Target, an ABM domain-containing protein: MTDEHPQIVTIFRSRLRPDAEANGYSAMADRMEERARTMPGFREIKTYTAADGERVSIVVFDNRTDHDRWRADPEHRRAQQLGRTDFYSEYSVTVCEQVRHHGFRHVPEPVSAPAPVNDGPDTARDEA

Starting binder, a minibinder of 66 residues: EVYEDENMISYKVGNIELVLYITKDKYYAELLVYKDPNDDDDYDPYLYKISKSLFDYLKSEILKQQ

Predicted starting complex, target first:
């Protein structure tokens, strides 16, 4: 069996305590995102907030080694401690190996092409 | 095994790690129970707010393990 280095997808679900913002949650979260972006193997981070207030962060690293390095990072480890003492009322972490990735992007049809400068026999023109 | 940095000191034996740290003048002891001793990122945390005197005692005991 050949070595396989799947990307690692982390799903972090949480709910904030009412005083999390007053305790500096947003500043710490911004710092951690900035730091994650500098780690080897970082691919992406995206955070969503549901209508009921639950937050979900999705973080992707190139492989298990780079993911583990991020998890062991001292500043990240400190942020996790503050999360438990000051920021979250609850959270869960799910770490997954990416089995498959596929995407779709709609490329809008052109609504109209620029008209060629004047080269056809004309029918009526709309004048404003 | 003892680990120390500017924010914490810890002692890990087998699948259990005791971590001591301070936030905003509150003292904490946290037990991290690892589900697989060979997998450092899958653990259950058990957090305890403790007195300064207990914190200082535990810290001195950890430092004796070096």
């Amino acid at each position: 069996m050949t070595d396989e280095h799947p990307q690692i997808v982390t799903i972090f679900r949480s709910r904030l305590r009412p005083d999390a913002e007053a305790n500096g949650y947003s500043a710490m979260a911004d710092r951690m995102e900035e730091r994650a972006r500098t780690m080897p193997g970082f691919r992406e981070i995206k955070t969503y907030t549901a209508a009921d207030g639950e937050r979900v962060s999705i973080v992707v690293f190139d492989n298990r080694t780079d993911h583990d390095r991020w998890r062991a990072d001292p500043e990240h480890r400190r942020a996790q401690q503050l999360g438990r003492t000051d920021f979250y009322s609850e959270y869960s972490v799910t770490v997954c190996e990416q089995v498959r990735h596929h995407g779709f992007r709609h490329v809008p049809e052109p609504v109209s092409a620029p008209a060629p400068v004047n080269d056809g026999p004309d029918t009526a023109r709309d004048e404003a | 095994e003892v680990y120390e940095d500017e924010n914490m000191i810890s002692y890990k034996v087998g699948n259990i790690e005791l971590v001591l740290y301070i936030t905003k003048d509150k003292y904490y002891a946290e037990l991290l129970v690892y589900k697989d001793p060979n997998d450092d990122d899958d653990y259950d945390p058990y957090l305890y707010k403790i007195s300064k005197s207990l914190f200082d005692y535990l810290k001195s005991e950890i430092l004796k393990q070096q």

The site is mostly helical and rich in arginine. The target's R64, H67 and R71 meet an acidic loop of the binder, while its R77, R78, Q81, L82, R84 and T85 meet binder strands and the loops beside them. All structures here are computed, so every effect on binding is a prediction and none is a measurement. Each candidate is compared with the template, the best design up to that point.

## Candidate 1: position 8

Changing M to E at position 8 makes computed binding go up. The methionine in this binder loop only rests against the target's R77. Glutamate keeps that contact, adds a salt bridge to the same arginine and hydrogen bonds to the target's Q81, which probably explains the gain. E8 enters the template.

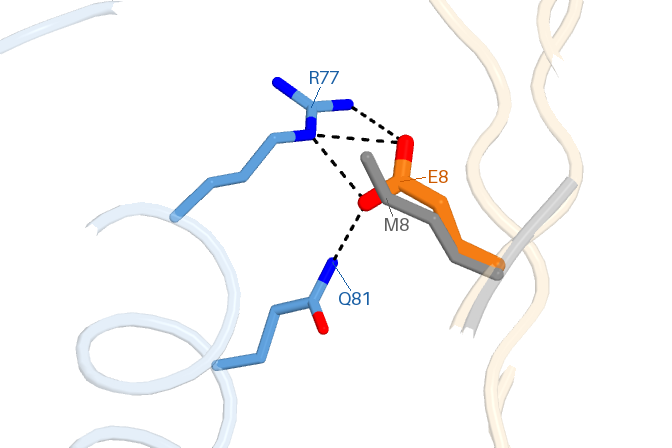
M to E at position 8 beside the target's R77 and Q81, with the old side chain gray, the new one orange and target residues blue. In every panel, a dashed line is a polar contact in that particular model; the description keeps to bonds found in a majority of the models.

## Candidate 2: position 21

With Y to F at position 21, the modelled interface deteriorates sharply. Both rings lie against the target's Q81 and T85 from the binder's third strand. Only a hydroxyl is removed, and the contacts do not explain so large a loss. The template keeps Y21.

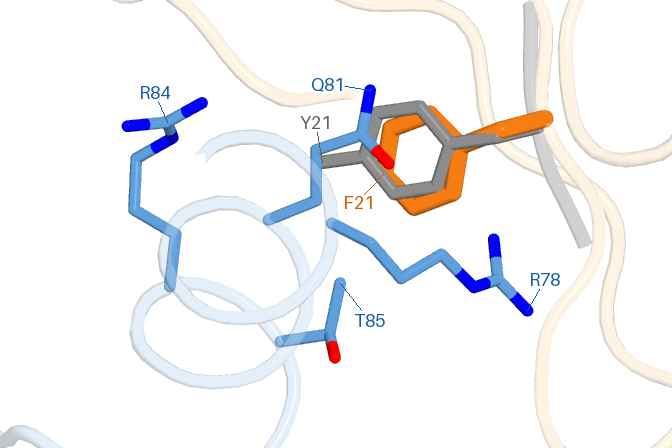
Y to F at position 21, with the target's R78, Q81, R84 and T85.

## Candidate 3: position 45

Replacing P with V at position 45 decreases predicted affinity. In the fifth strand, either residue leans on the target's R84. Valine normally suits a strand, but it gains no new partner here, and the cause of the loss is unclear. P45 stays.

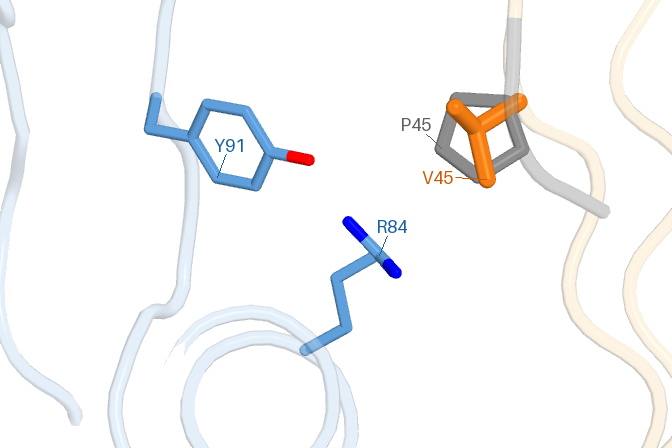
P to V at position 45, near the target's R84 and Y91.

## Candidate 4: position 65

Q to N at position 65 leaves computed binding about level. This residue sits in the binder's helix, where neither amide has a lasting partner on the target, so shortening it has little to disturb. The template is unchanged.

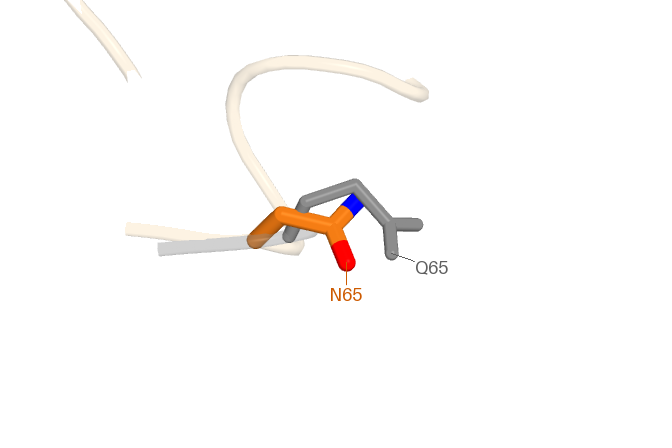
Q to N at position 65, with no target residue near enough to draw.

## Candidate 5: positions 23 and 30

Together, T to V at position 23 and E to D at position 30 make little difference to predicted affinity. Valine, similar in shape to threonine, still touches the target's L82 from the third strand. In the fourth strand, the shorter aspartate keeps the salt bridge to the target's R84 but no longer nestles against it. Both changes could be harmless here, or they could cancel. Neither is kept.

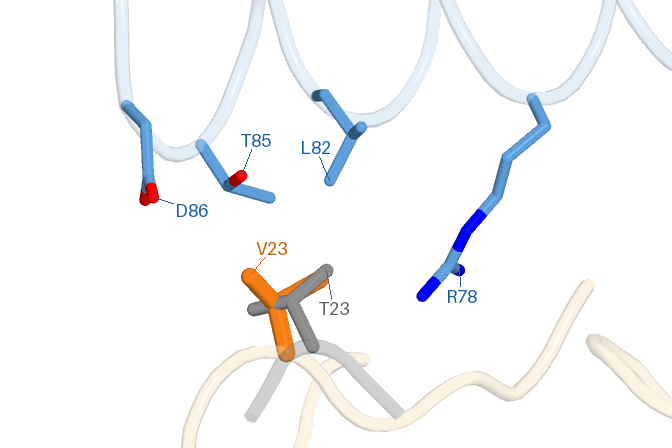
T to V at position 23, among the target's R78, L82, T85 and D86.

## Candidate 6: position 40

The modelled interface improves with D to G at position 40. In the template, this loop aspartate lies against the target's R71 and forms a salt bridge with it, whereas glycine only grazes it. Next door, however, the binder's D41 gains close contact with the target's H67 and V95. Glycine's backbone freedom may let the loop settle in a way that is worth more than the lost charge pair. G40 is carried forward.

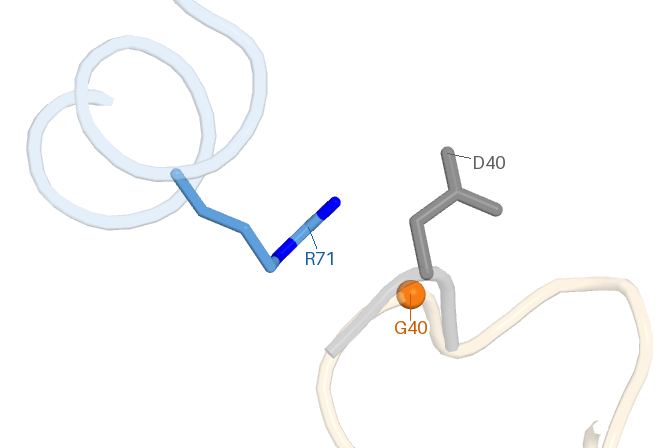
D to G at position 40, beside the target's R71.

## Candidate 7: positions 8 and 45

Combining E to F at position 8 with P to L at position 45 increases predicted affinity. Phenylalanine gives up the salt bridge and hydrogen bond but spreads across the target's P74, R77 and Q81, and the binder's Y3 now reaches P74 too. Proline rings and arginine side chains both make good partners for an aromatic face.

Leucine meets the target's R84 as proline did. Elsewhere, the binder's E30 and L47 fit less closely against R84, and its D41 less closely against R71. The gain cannot be assigned to either change alone, and both enter the template.

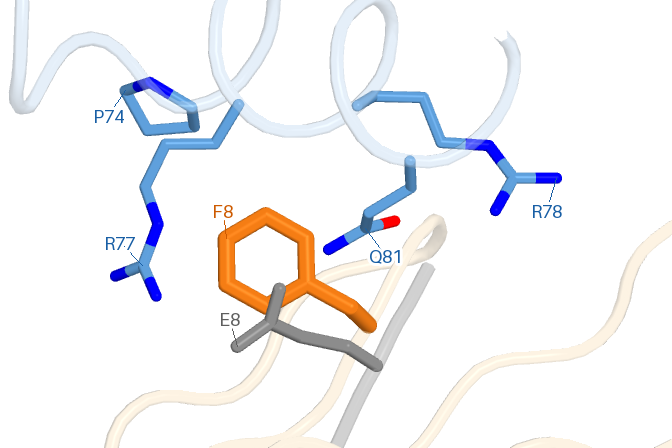
E to F at position 8, with the target's P74, R77, R78 and Q81.

## Candidate 8: position 39

After D to P at position 39, the binder is much less likely to bind, by the model. The aspartate's salt bridge to the target's R64 disappears, and proline finds no stable partner. The binder's D41 also loses its bridge to R64 and its snug fit against H67, though it moves against R71. Removing a charge while stiffening the backbone seems to unsettle the loop. D39 stays.

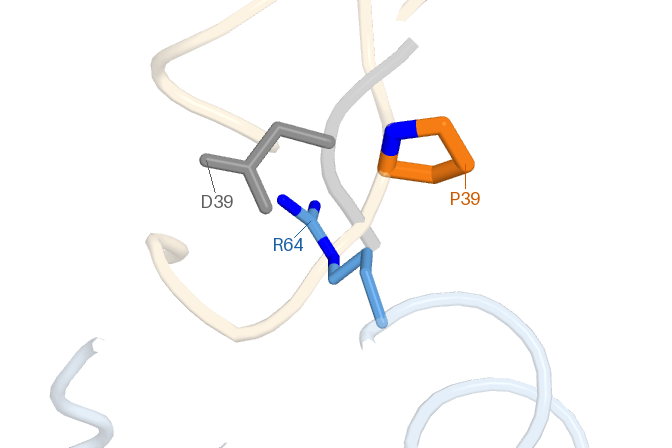
D to P at position 39, near the target's R64.

## Candidate 9: positions 45 and 47

L to V at both position 45 and position 47 is expected to hurt. V45 still meets the target's R84, and V47 rests on it, where L47 only brushed R84 and T85. The binder's T23 trades contact with T85 for a hydrogen bond to R78. Valine at 45 was also unfavorable in candidate 3, which makes it a suspect, but this pair does not separate the causes. Both leucines remain.

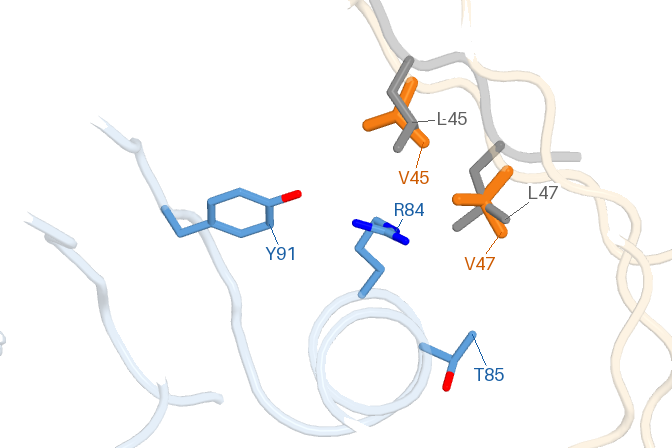
L to V at positions 45 and 47, with the target's R84, T85 and Y91.

## Candidate 10: position 40

Computed binding goes down steeply with G to S at position 40. Serine makes a hydrogen bond to the target's D68, where glycine merely skimmed R71, so the contacts alone would suggest a gain. Since glycine also outdoes aspartate, the loop may need a backbone shape that a side chain discourages. G40 is retained.

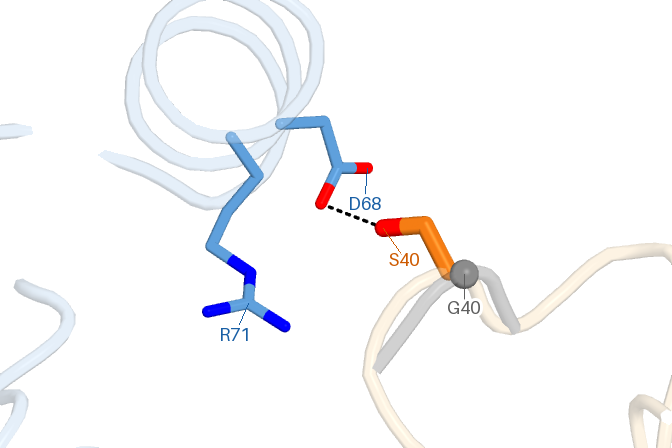
G to S at position 40, with the target's D68 and R71.

## Candidate 11: position 24

Exchanging K for M at position 24 has no clear effect on predicted affinity. This loop lysine hydrogen bonds to the target's N23 and forms a salt bridge with its D86. Methionine simply lies against both, while the binder's T23 swaps its close fit against T85 for hydrogen bonds to T85 and D86. These may compensate, or the charge pair may be worth little. K24 stays.

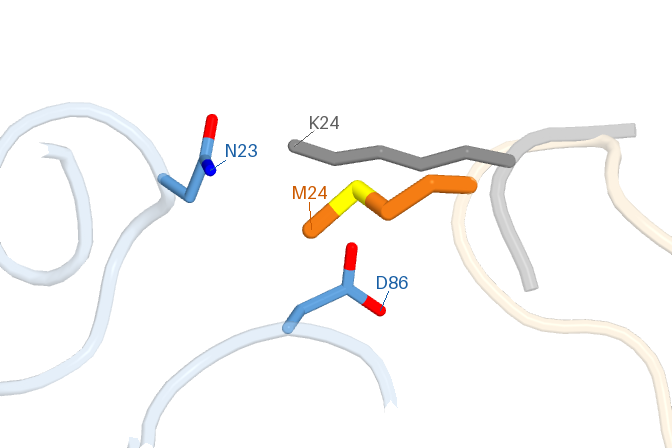
K to M at position 24, with the target's N23 and D86.

## Candidate 12: position 28

Y to E at position 28 makes the modelled interface deteriorate severely. Tyrosine covers the target's T85 from the fourth strand. With glutamate, the binder cannot be placed reliably, so its new contacts are unknown. The ring may support the interface, the binder's own fold, or both. Y28 is kept.

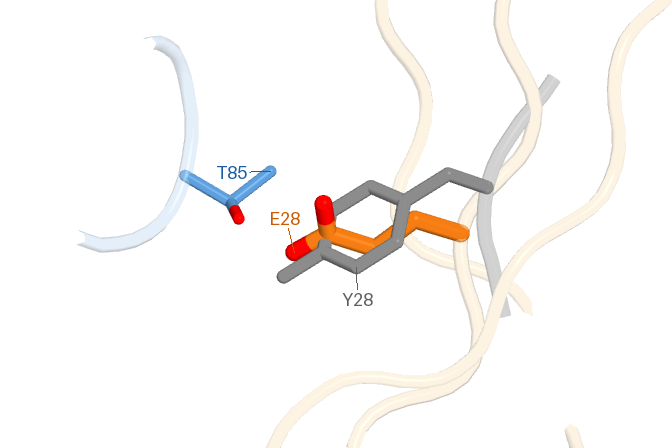
Y to E at position 28, beside the target's T85.

## Candidate 13: positions 7 and 21

Pairing N to D at position 7 with Y to F at position 21 leaves computed binding roughly where it was. The loop aspartate touches the target's R78 as asparagine did, F21 still meets Q81 and T85, and the binder's T23 slips off T85. F21 alone was very costly in candidate 2. A negative charge near R78 might offset that cost, but no salt bridge appears, and the template has changed in the meantime. Neither change is adopted.

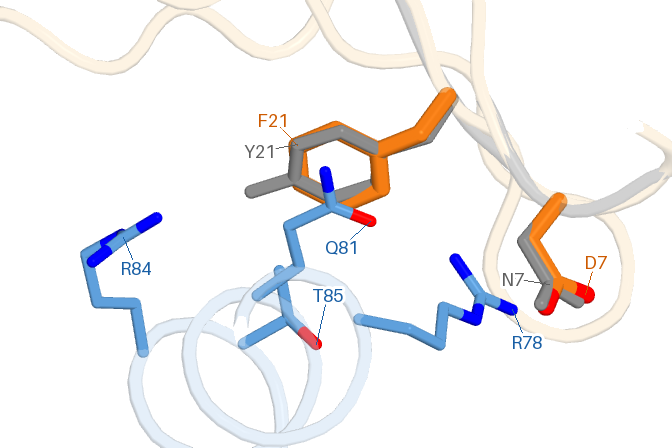
Y to F at position 21 and N to D at position 7, with the target's R78, Q81, R84 and T85.

## Candidate 14: position 8

Predicted affinity decreases greatly on changing F to L at position 8. Leucine makes only glancing contact with the target's R77 and Q81, and both it and the binder's Y3 miss P74. Hydrophobicity alone is apparently not enough: leucine has neither phenylalanine's broad face nor glutamate's polar bonds. F8 remains.

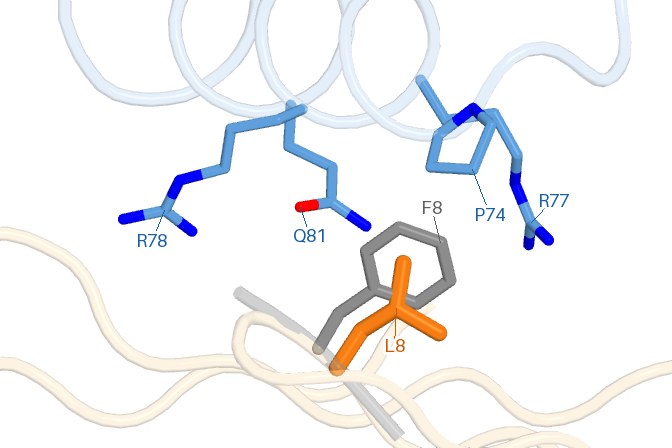
F to L at position 8, with the target's P74, R77, R78 and Q81.

## Candidate 15: position 30

E to D at position 30, this time alone, is expected to hurt considerably. The salt bridge to the target's R84 survives, and the binder's T23 loses touch with T85, which hardly accounts for the size of the drop. The same change was tolerated alongside V23 on an earlier template, so its cost seems to depend on context. E30 stays.

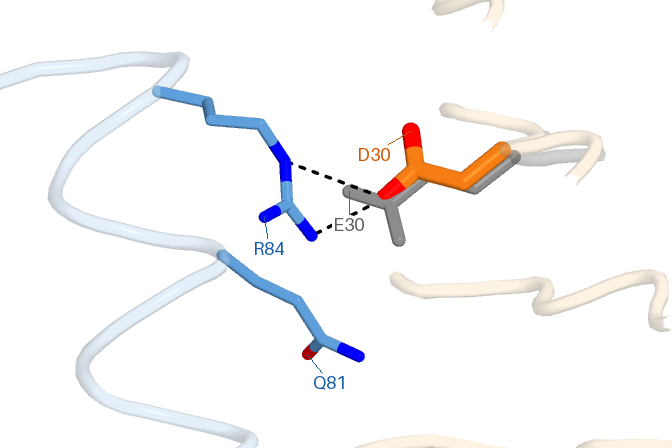
E to D at position 30, near the target's Q81 and R84.

## Candidate 16: position 41

With D to T at position 41, the design is far less likely to bind, by the model. The template's aspartate forms salt bridges with the target's R64 and R71, hydrogen bonds to H67 and sits against H67 and V95, despite the nearby negative charge of D68. Neutral threonine cannot form those bridges, and no dependable arrangement of the complex emerges. D41 is kept.

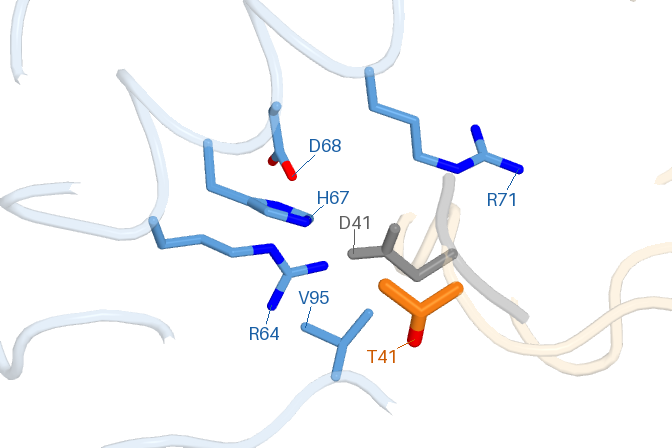
D to T at position 41, among the target's R64, H67, D68, R71 and V95.

## Candidate 17: positions 8 and 41

F to E at position 8 together with D to I at position 41 sends computed binding far down. E8 recovers its polar bonds to the target's R77 and Q81, but it and the binder's Y3 leave P74 uncovered. Isoleucine fits against the target's R64, H67 and V95 without aspartate's salt bridges or hydrogen bond. New backbone hydrogen bonds, from binder residue 39 to R64 and from 40 to R71, apparently fall short of compensating. Either change could contribute, and both are dropped.

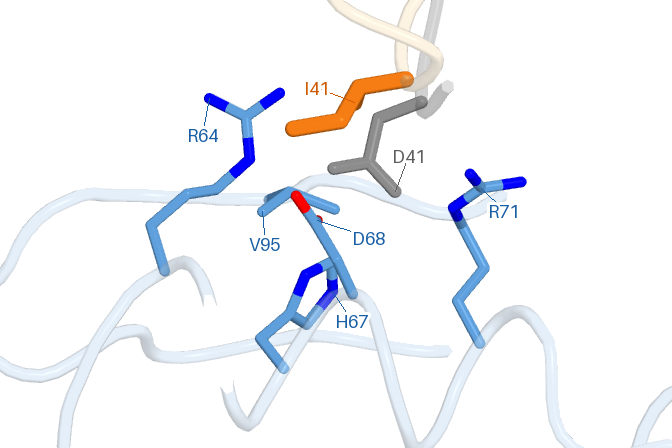
D to I at position 41, among the target's R64, H67, D68, R71 and V95.

## Candidate 18: position 24

Predicted affinity holds about steady with K to N at position 24. Asparagine replaces the salt bridge to the target's D86 with a hydrogen bond and lets go of N23, while the binder's G40 gains a backbone hydrogen bond to R71. As with methionine, the positive charge appears dispensable. The template keeps K24.

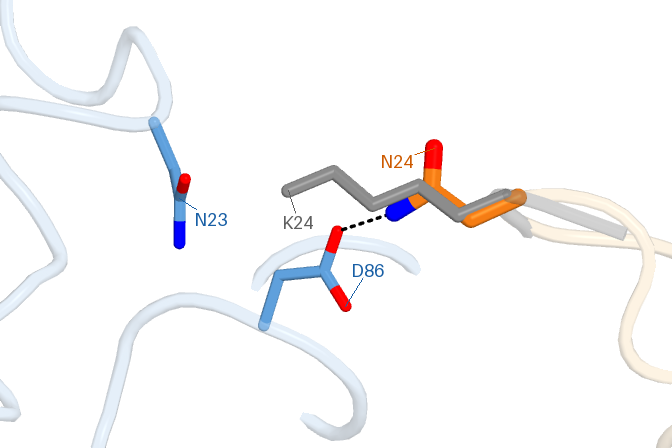
K to N at position 24, with the target's N23 and D86.

## The resulting design

The best design overall is candidate 7: EVYEDENFISYKVGNIELVLYITKDKYYAELLVYKDPNDGDDYDLYLYKISKSLFDYLKSEILKQQ

It differs from the start by M to F at position 8, D to G at position 40 and P to L at position 45. Its computed binding is far better, and its interface is modelled with confidence.

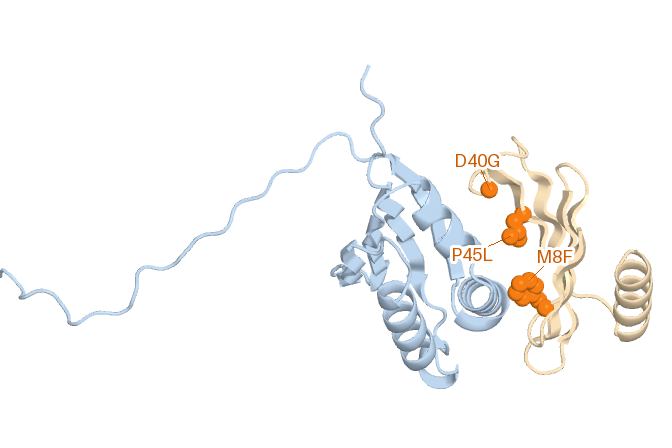
The whole final complex, with the target pale blue, the binder pale orange and side chains that differ from the start as orange spheres.

The predictions favor an acidic, flexible binder loop facing the target's R64, H67 and R71, with aspartates at 39 and 41 and glycine between them. Against the target's P74, R77 and Q81, they favor an aromatic ring at binder position 8; glutamate also improves on the original methionine, while leucine falls well short of phenylalanine. Along the target's Q81, R84 and T85, the safest choices are the binder's Y21, Y28, E30 and L45, although the leucine's own contribution is never isolated. The binder's E17 salt bridge to R77 and I22 backbone hydrogen bond to R78 persist but are untested. Positions 24 and 65 tolerate the alternatives tried.

The model argues against proline at 39, a side chain at 40, loss of the charge at 41, glutamate at 28 and valine at 45. Even the conservative F21 and D30 are risky, since each is predicted to be very costly when introduced alone.